# A nanobody on the helices of a Pontibacter histidine kinase

An arginine sits on one of the target's helices, offering a positive charge, hydrogen bond donors and a long stalk to lean against. The target is a histidine kinase from Pontibacter, possibly just one domain of it, and the binder is a nanobody.

Target sequence: MDVSQIDLQQLRVKHIFFKTKVRALLYGGTYDEALFSDKSPVTAWLNTTGKQRYAHYPETSELASLHQGLIILAQSLYRQYCSGNIEQAHEMLKDMDQQSERFLVLLSKVEQEVLGNTIAGADAR

Starting nanobody: QVQLQESGGGLVQPGGSLRLSCAASGSVFDILIMGWYRQVPGKERELVATILSNGDTLFADSARGRFTISRGNAKNTVYLQMNNLKPEDTAVYYCWSLVRSSSGFFTWGQGTQVTVSS

Here is the predicted structure of the unmutated complex.
Amino acid sequence: MDVSQIDLQQLRVKHIFFKTKVRALLYGGTYDEALFSDKSPVTAWLNTTGKQRYAHYPETSELASLHQGLIILAQSLYRQYCSGNIEQAHEMLKDMDQQSERFLVLLSKVEQEVLGNTIAGADAR
Amino acid sequence: QVQLQESGGGLVQPGGSLRLSCAASGSVFDILIMGWYRQVPGKERELVATILSNGDTLFADSARGRFTISRGNAKNTVYLQMNNLKPEDTAVYYCWSLVRSSSGFFTWGQGTQVTVSS
């Protein structure tokens, strides 16, 4: 597995972990203030590896904006849950799941574009 | 599908106030989140404030206590009230939205310049 495959797999794992922890909130899981903020591992990856090696793929900007949306949904979902608005919290989890699928689609698109450029770059040498 | 139009930017002295408006049109019932980012030239866009369709709000630390965000009567317009403005608030302010629609994930406005200068 080359460096780009490792990088993008790490982002995928961080995203799935985030999604899993959000869902757990509806079942007594802990609200992790750092994970559910701009300090999240996904945000950290995008601000370091993403900017350093993947900034020329426009999808990375979209992934960053989408993850900001996921953070806001998670925080609001938790507030609704703690206020006793359980049905609304579950509706927000559906919105969260839909945006997570979009995140994974964008990530797969970056993976395919990176693979295509790696092959093209090798041919150019 | 969704178009965003910002207004209300301008030149203001430190300590002054501005109210930015963002009007959404098109498939506005698809909007999940609306909010504001800002960008200083040569730097990345940063979140300022957001409002969800359920009315929940979130502010960046730099905006907390000085800025408020609200929805208009038609619910497809949002306002950013910026008080006690400082030179470091100088930026292009972009309205943005996250939509549920399968075509396109985000809509960005064209931006409105806010300049805070003595």

That arginine is the target's Arg102, and the nanobody's CDR3 loop runs past it. CDR1 and CDR2 gather around the target's Ile72. Numbering is sequential along each chain, not by an antibody scheme.

The structures and binding effects here may be plausible, but all are predictions, not measurements. Each step makes one or more swaps in the incumbent, the best design so far. Swaps always refer to the nanobody.

## CDR2 and the middle of CDR3

Q: The binder's Leu58 rests against the target's Ile72 and Gln75, and its Ser102 grazes the target's Arg102. What does L58T/S102G do?

A: The modelled interaction gets stronger, and this becomes the incumbent. Thr58 only brushes the target, while the backbone of Gly102 hydrogen bonds to the target's Arg102. The binder's Leu98 also reaches the target's Gly69. Glycine's flexibility may help the loop settle, but neither swap can take sole credit.

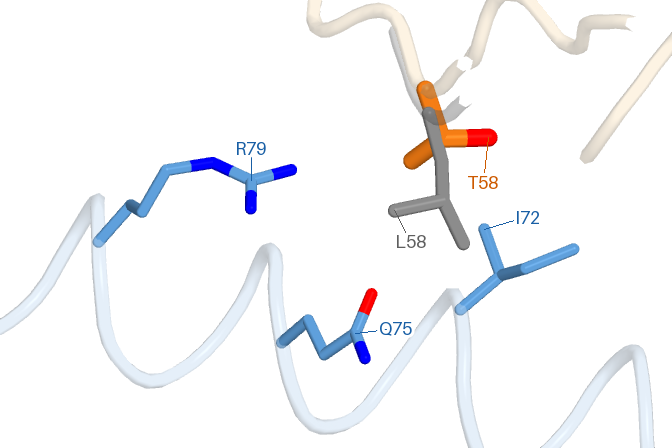
L58T beside Ile72, Gln75 and Arg79, with the old side chain gray, the new one orange and target residues blue. Only one of the repeated predictions is pictured each time, with dashes for its possible hydrogen bonds; a bond that most other predictions lack is treated as absent in the text.

Q: The binder's Leu52 touches the target's Ile72, Phe105 meets its Arg102 and Leu106, and Phe106 covers its Ser65 and Leu66. How does L52W/F105R/F106M fare?

A: It is heavily disfavored by the calculation and is dropped. The nanobody can no longer be placed reliably, so there are no new contacts to read. Tryptophan may crowd the site, though three nonpolar contacts change at once.

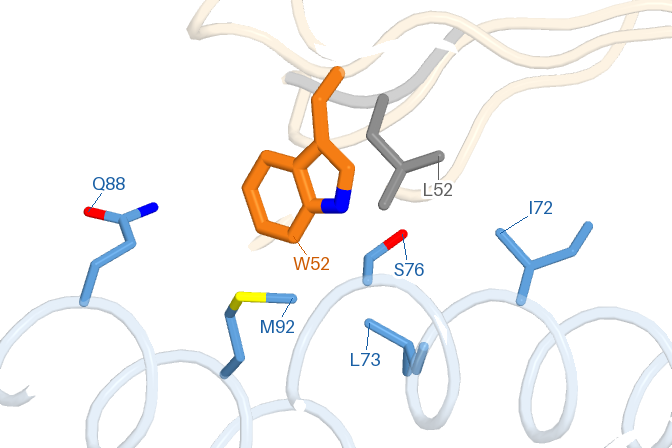
L52W with the target's Ile72, Leu73, Ser76, Gln88 and Met92.

Q: The binder's Asp56 hydrogen bonds to the target's Ser76 and Gln80 and pairs with its Arg79. In CDR3, Leu98 touches the target's Gly69 and Gln99, and Gly102 bonds to its Arg102. What about D56N/L98V/G102E?

A: This is expected to be a weaker binder, so the incumbent stays. The nanobody slides, Asn56 keeps only the target's Gln80, and Val98 moves to its Ile72. Glu102 retains the backbone bond. Losing the charge at 56 or the reach at 98 could each contribute.

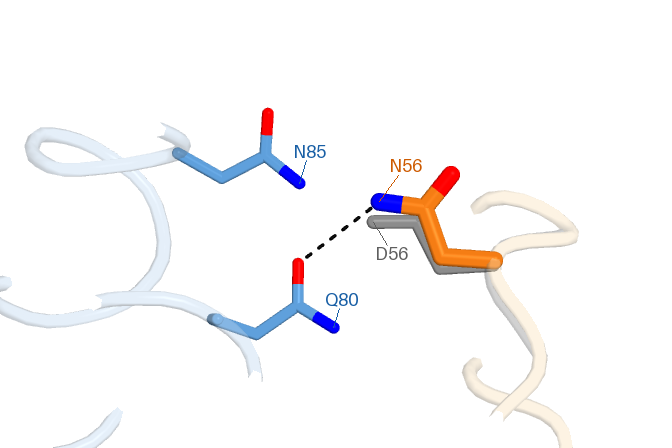
D56N near the target's Gln80 and Asn85, with the old binder laid onto the new pose.

Q: The backbone of the binder's Val99 bonds to the target's Gln99 and Arg102, and Ser101 skims that same arginine. Does V99T/S101R matter?

A: The modelled interaction is about the same, and the swaps are not kept. Both new residues bond to the target's Arg102 through their backbones, which may explain why the side chains count for little.

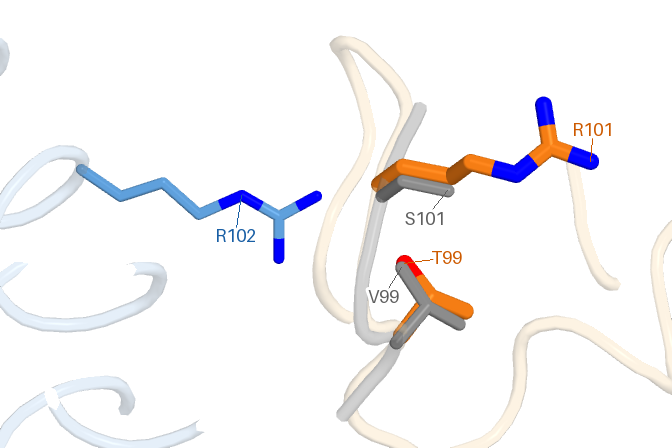
V99T and S101R next to the target's Arg102.

Q: The binder's Gly102 holds the target's Arg102 by a backbone hydrogen bond. What happens with G102W?

A: The calculation has no real preference, and glycine stays. Tryptophan spreads over the target's Glu101, Arg102 and Val105, but the backbone bond goes, as does one from the binder's Arg100 to the target's Gln99. Gains and losses may cancel.

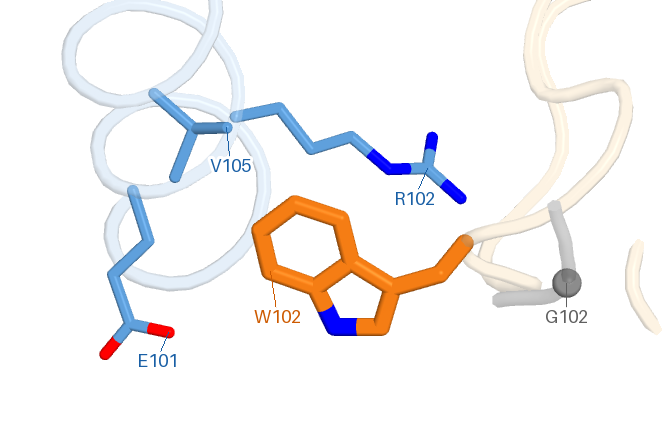
G102W with the target's Glu101, Arg102 and Val105.

## Around the target's Ile72 and Leu73

Q: The binder's Leu52 leans on the target's Ile72. How does L52T compare?

A: It is favored by the calculation and takes over as incumbent. Thr52 makes only light contact with the target's Ile72 and Ser76. The binder's Asn54 now hydrogen bonds to the target's Gln88, although Asp56 loses its salt bridge to the target's Arg79. A smaller side chain probably lets CDR2 seat differently.

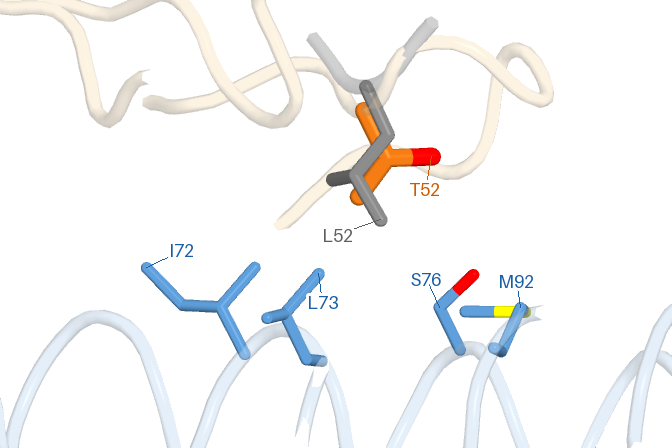
L52T among the target's Ile72, Leu73, Ser76 and Met92.

Q: The binder's Leu32 touches the target's Leu73, Asp95 and Gln99, Asn54 meets its Gln80 and Gln88, and Leu98 lies against its Gly69 and Gln99. What follows from L32F/N54I/L98Y?

A: The modelled interaction gets much weaker, and the variant is set aside. The nanobody docks another way, with Phe32 on the target's Gln88, Ile54 hardly engaged, and Tyr98 bonded to the target's Asp95. Added bulk and the loss of Asn54's hydrogen bond are both plausible causes.

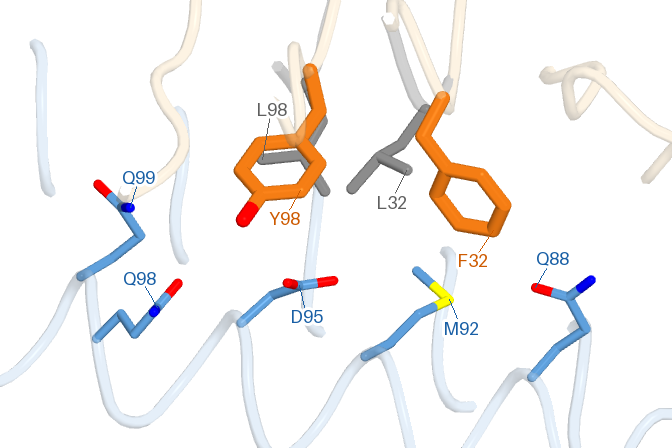
L98Y and L32F near the target's Gln88, Met92, Asp95, Gln98 and Gln99, with the old binder laid onto the new pose.

Q: The binder's Leu98 spans the target's Gly69 and Gln99, while Phe105 sits against its Arg102 and Leu106. Where does L98G/F105I lead?

A: A far weaker binder is expected, and the incumbent holds. No trustworthy placement emerges. Glycine would leave a gap where leucine sat, but the change at 105 may share the blame.

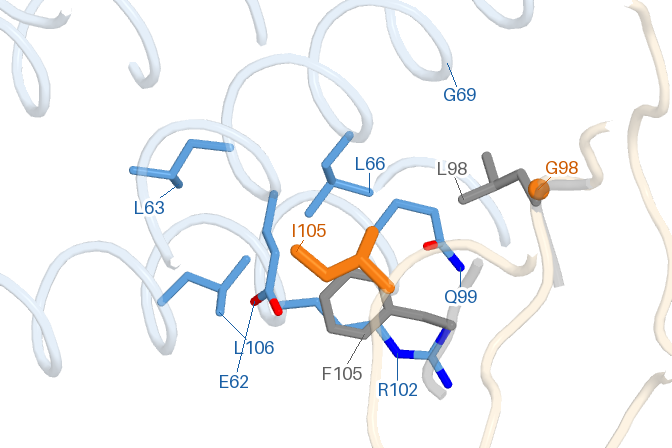
F105I and L98G laid onto the earlier design's pose, near the target's Glu62, Leu66, Gly69, Gln99, Arg102 and Leu106.

Q: The binder's Ile33 nestles against the target's Gly69, Ile72 and Leu73. What does the isomer swap I33L do?

A: The calculation disfavors it, so isoleucine remains. Leu33 misses the target's Gly69, Leu32 leaves its Leu73, and Asn54 lets go of its Gln88. The two side chains are equal in size, so the branching position likely decides the fit.

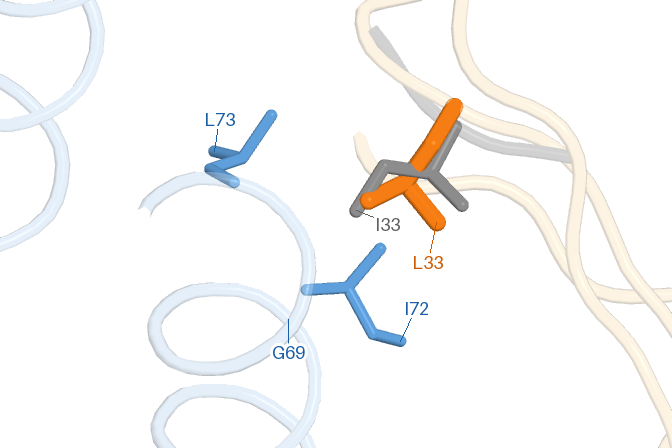
I33L against the target's Gly69, Ile72 and Leu73.

Q: Next door, the binder's Leu32 contacts the target's Leu73, Asp95 and Gln99. How does L32F do alone?

A: The modelled interaction gets weaker, and the swap is discarded. Phe32 still reaches the target's Leu73 and Asp95, but the nanobody moves, and its Ile33 trades the target's Gly69, Ile72 and Leu73 for Met92. The ring seems too bulky to leave its neighbor in place.

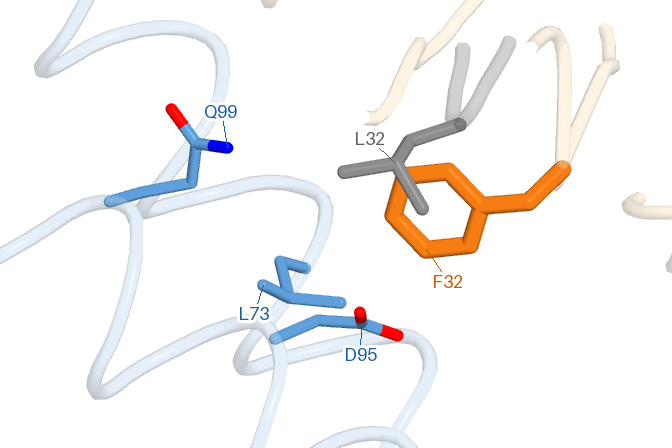
L32F with the target's Leu73, Asp95 and Gln99.

## CDR3 and CDR1, from the target's Glu62 to its Asp95

Q: The binder's Phe106 lies across the target's Glu62, Ser65 and Leu66. What comes of F106E?

A: This is expected to be a stronger binder, and it is the new incumbent. Glu106 hydrogen bonds to the target's Ser65. The binder's Phe105 gains the target's Glu62, framework Leu47 meets its Gln68, and Val99 forms a backbone bond to its Gln99. A polar partner and a small repacking may outweigh having two acids close together.

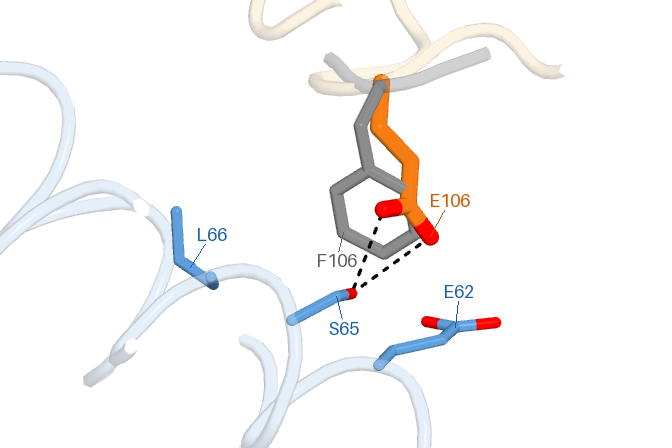
F106E beside the target's Glu62, Ser65 and Leu66.

Q: The binder's Phe105 now touches the target's Glu62, Leu66, Arg102 and Leu106. What is the effect of F105R alone?

A: The modelled interaction hardly changes, and phenylalanine is retained. Arg105 finds no lasting partner, and the binder's Val99 and Arg100 lose their backbone bonds to the target's Arg102. The contacts do not explain why this costs so little.

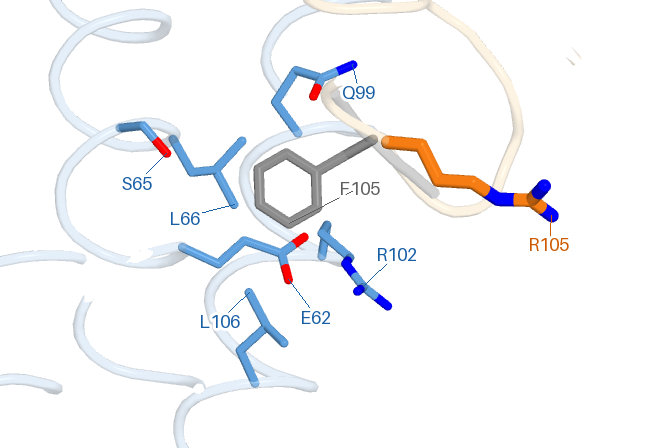
F105R with the target's Glu62, Ser65, Leu66, Gln99, Arg102 and Leu106.

Q: The binder's Ser101 just grazes the target's Arg102. How does S101R fare by itself?

A: It is neither favored nor disfavored, and is not carried forward. Arg101 is just as loosely engaged, suggesting that this side chain faces mostly solvent.

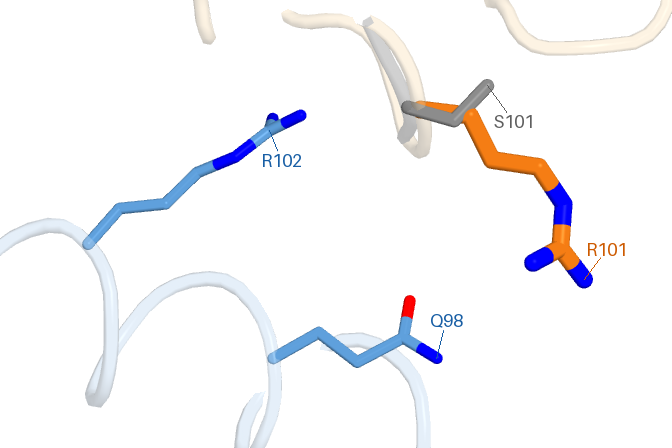
S101R near the target's Gln98 and Arg102.

Q: The binder's Leu32 still rests on the target's Leu73, Asp95 and Gln99. What about L32S?

A: The prediction is for a weaker binder, so leucine stays. Ser32 hydrogen bonds to the target's Asp95 but gives up Leu73 and Gln99, and a few new CDR3 contacts do not compensate. Taken with L32F, this suggests a need for a medium-sized nonpolar side chain.

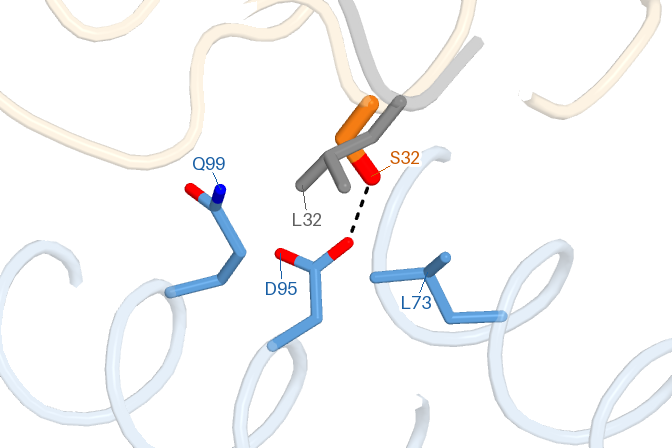
L32S with the target's Leu73, Asp95 and Gln99.

Q: The binder's Arg100 forms a salt bridge with the target's Asp95 and a backbone bond to its Arg102. Does R100K make a difference?

A: The modelled interaction stays roughly level, and the incumbent is unchanged. Lys100 makes only glancing contacts, while the backbone of the binder's Ser101 picks up the target's Arg102. This particular salt bridge appears dispensable, at least with a positive charge still present.

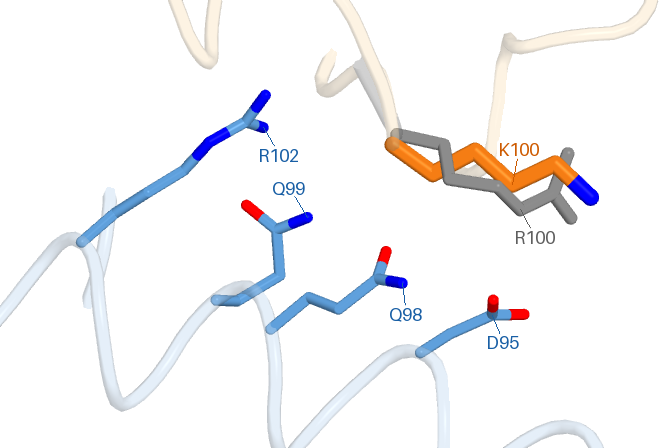
R100K near the target's Asp95, Gln98, Gln99 and Arg102.

Q: The binder's Met34 has no consistent contact, Leu98 touches the target's Gly69, Leu73 and Gln99, and Gly104 skims its Arg102. What does M34I/L98F/G104S do?

A: The modelled interaction gets stronger, and all three swaps are kept. Phe98 holds leucine's contacts and adds the target's Leu66, while Ile34 stays out of the interface and Ser104 remains marginal. The ring filling space above the target's Gly69 is a likely reason, though the other swaps could help shape the loops.

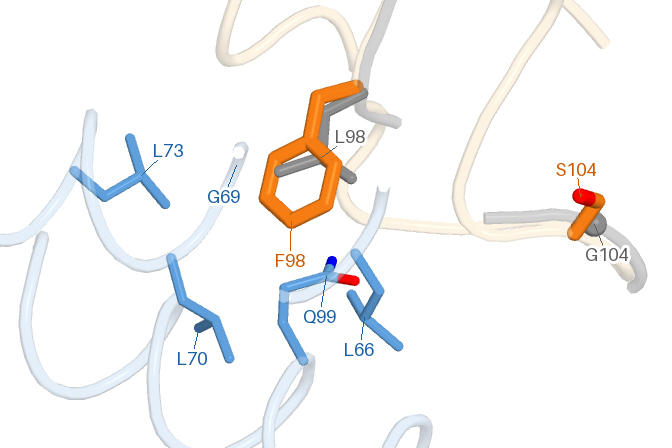
L98F and G104S, with the target's Leu66, Gly69, Leu70, Leu73 and Gln99.

## What this target wants

The best design carries M34I/L52T/L58T/L98F/S102G/G104S/F106E. It has a confidently predicted interface and is expected to be a much stronger binder than the starting nanobody.

Final nanobody: QVQLQESGGGLVQPGGSLRLSCAASGSVFDILIIGWYRQVPGKERELVATITSNGDTTFADSARGRFTISRGNAKNTVYLQMNNLKPEDTAVYYCWSFVRSGSSFETWGQGTQVTVSS

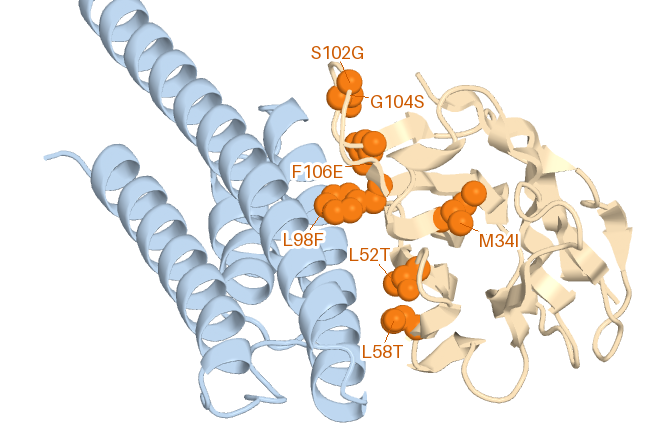
The whole final complex, with the target pale blue, the binder pale orange and side chains that differ from the start as orange spheres.

The predictions favor a closely fitted nonpolar center over the target's Leu66, Gly69, Ile72 and Leu73. On the binder, that means leucine at 32, isoleucine at 33 and a sizeable hydrophobe at 98, with phenylalanine in the best design.

Around that center they favor polar side chains: a compact threonine at 52, and glutamate at 106 facing the target's Ser65. The best design also keeps Asn54 for the target's Gln88 and Asp56 for its Ser76, Arg79 and Gln80, though neither is tested alone.

The target's Arg102 is held largely by the CDR3 backbone, and the calculation tolerates the single swaps tried at binder positions 100, 101, 102 and 105. It disfavors phenylalanine or serine at 32 and leucine at 33. Tryptophan at 52 and glycine, valine or tyrosine at 98 also call for caution, although each appears only alongside other swaps.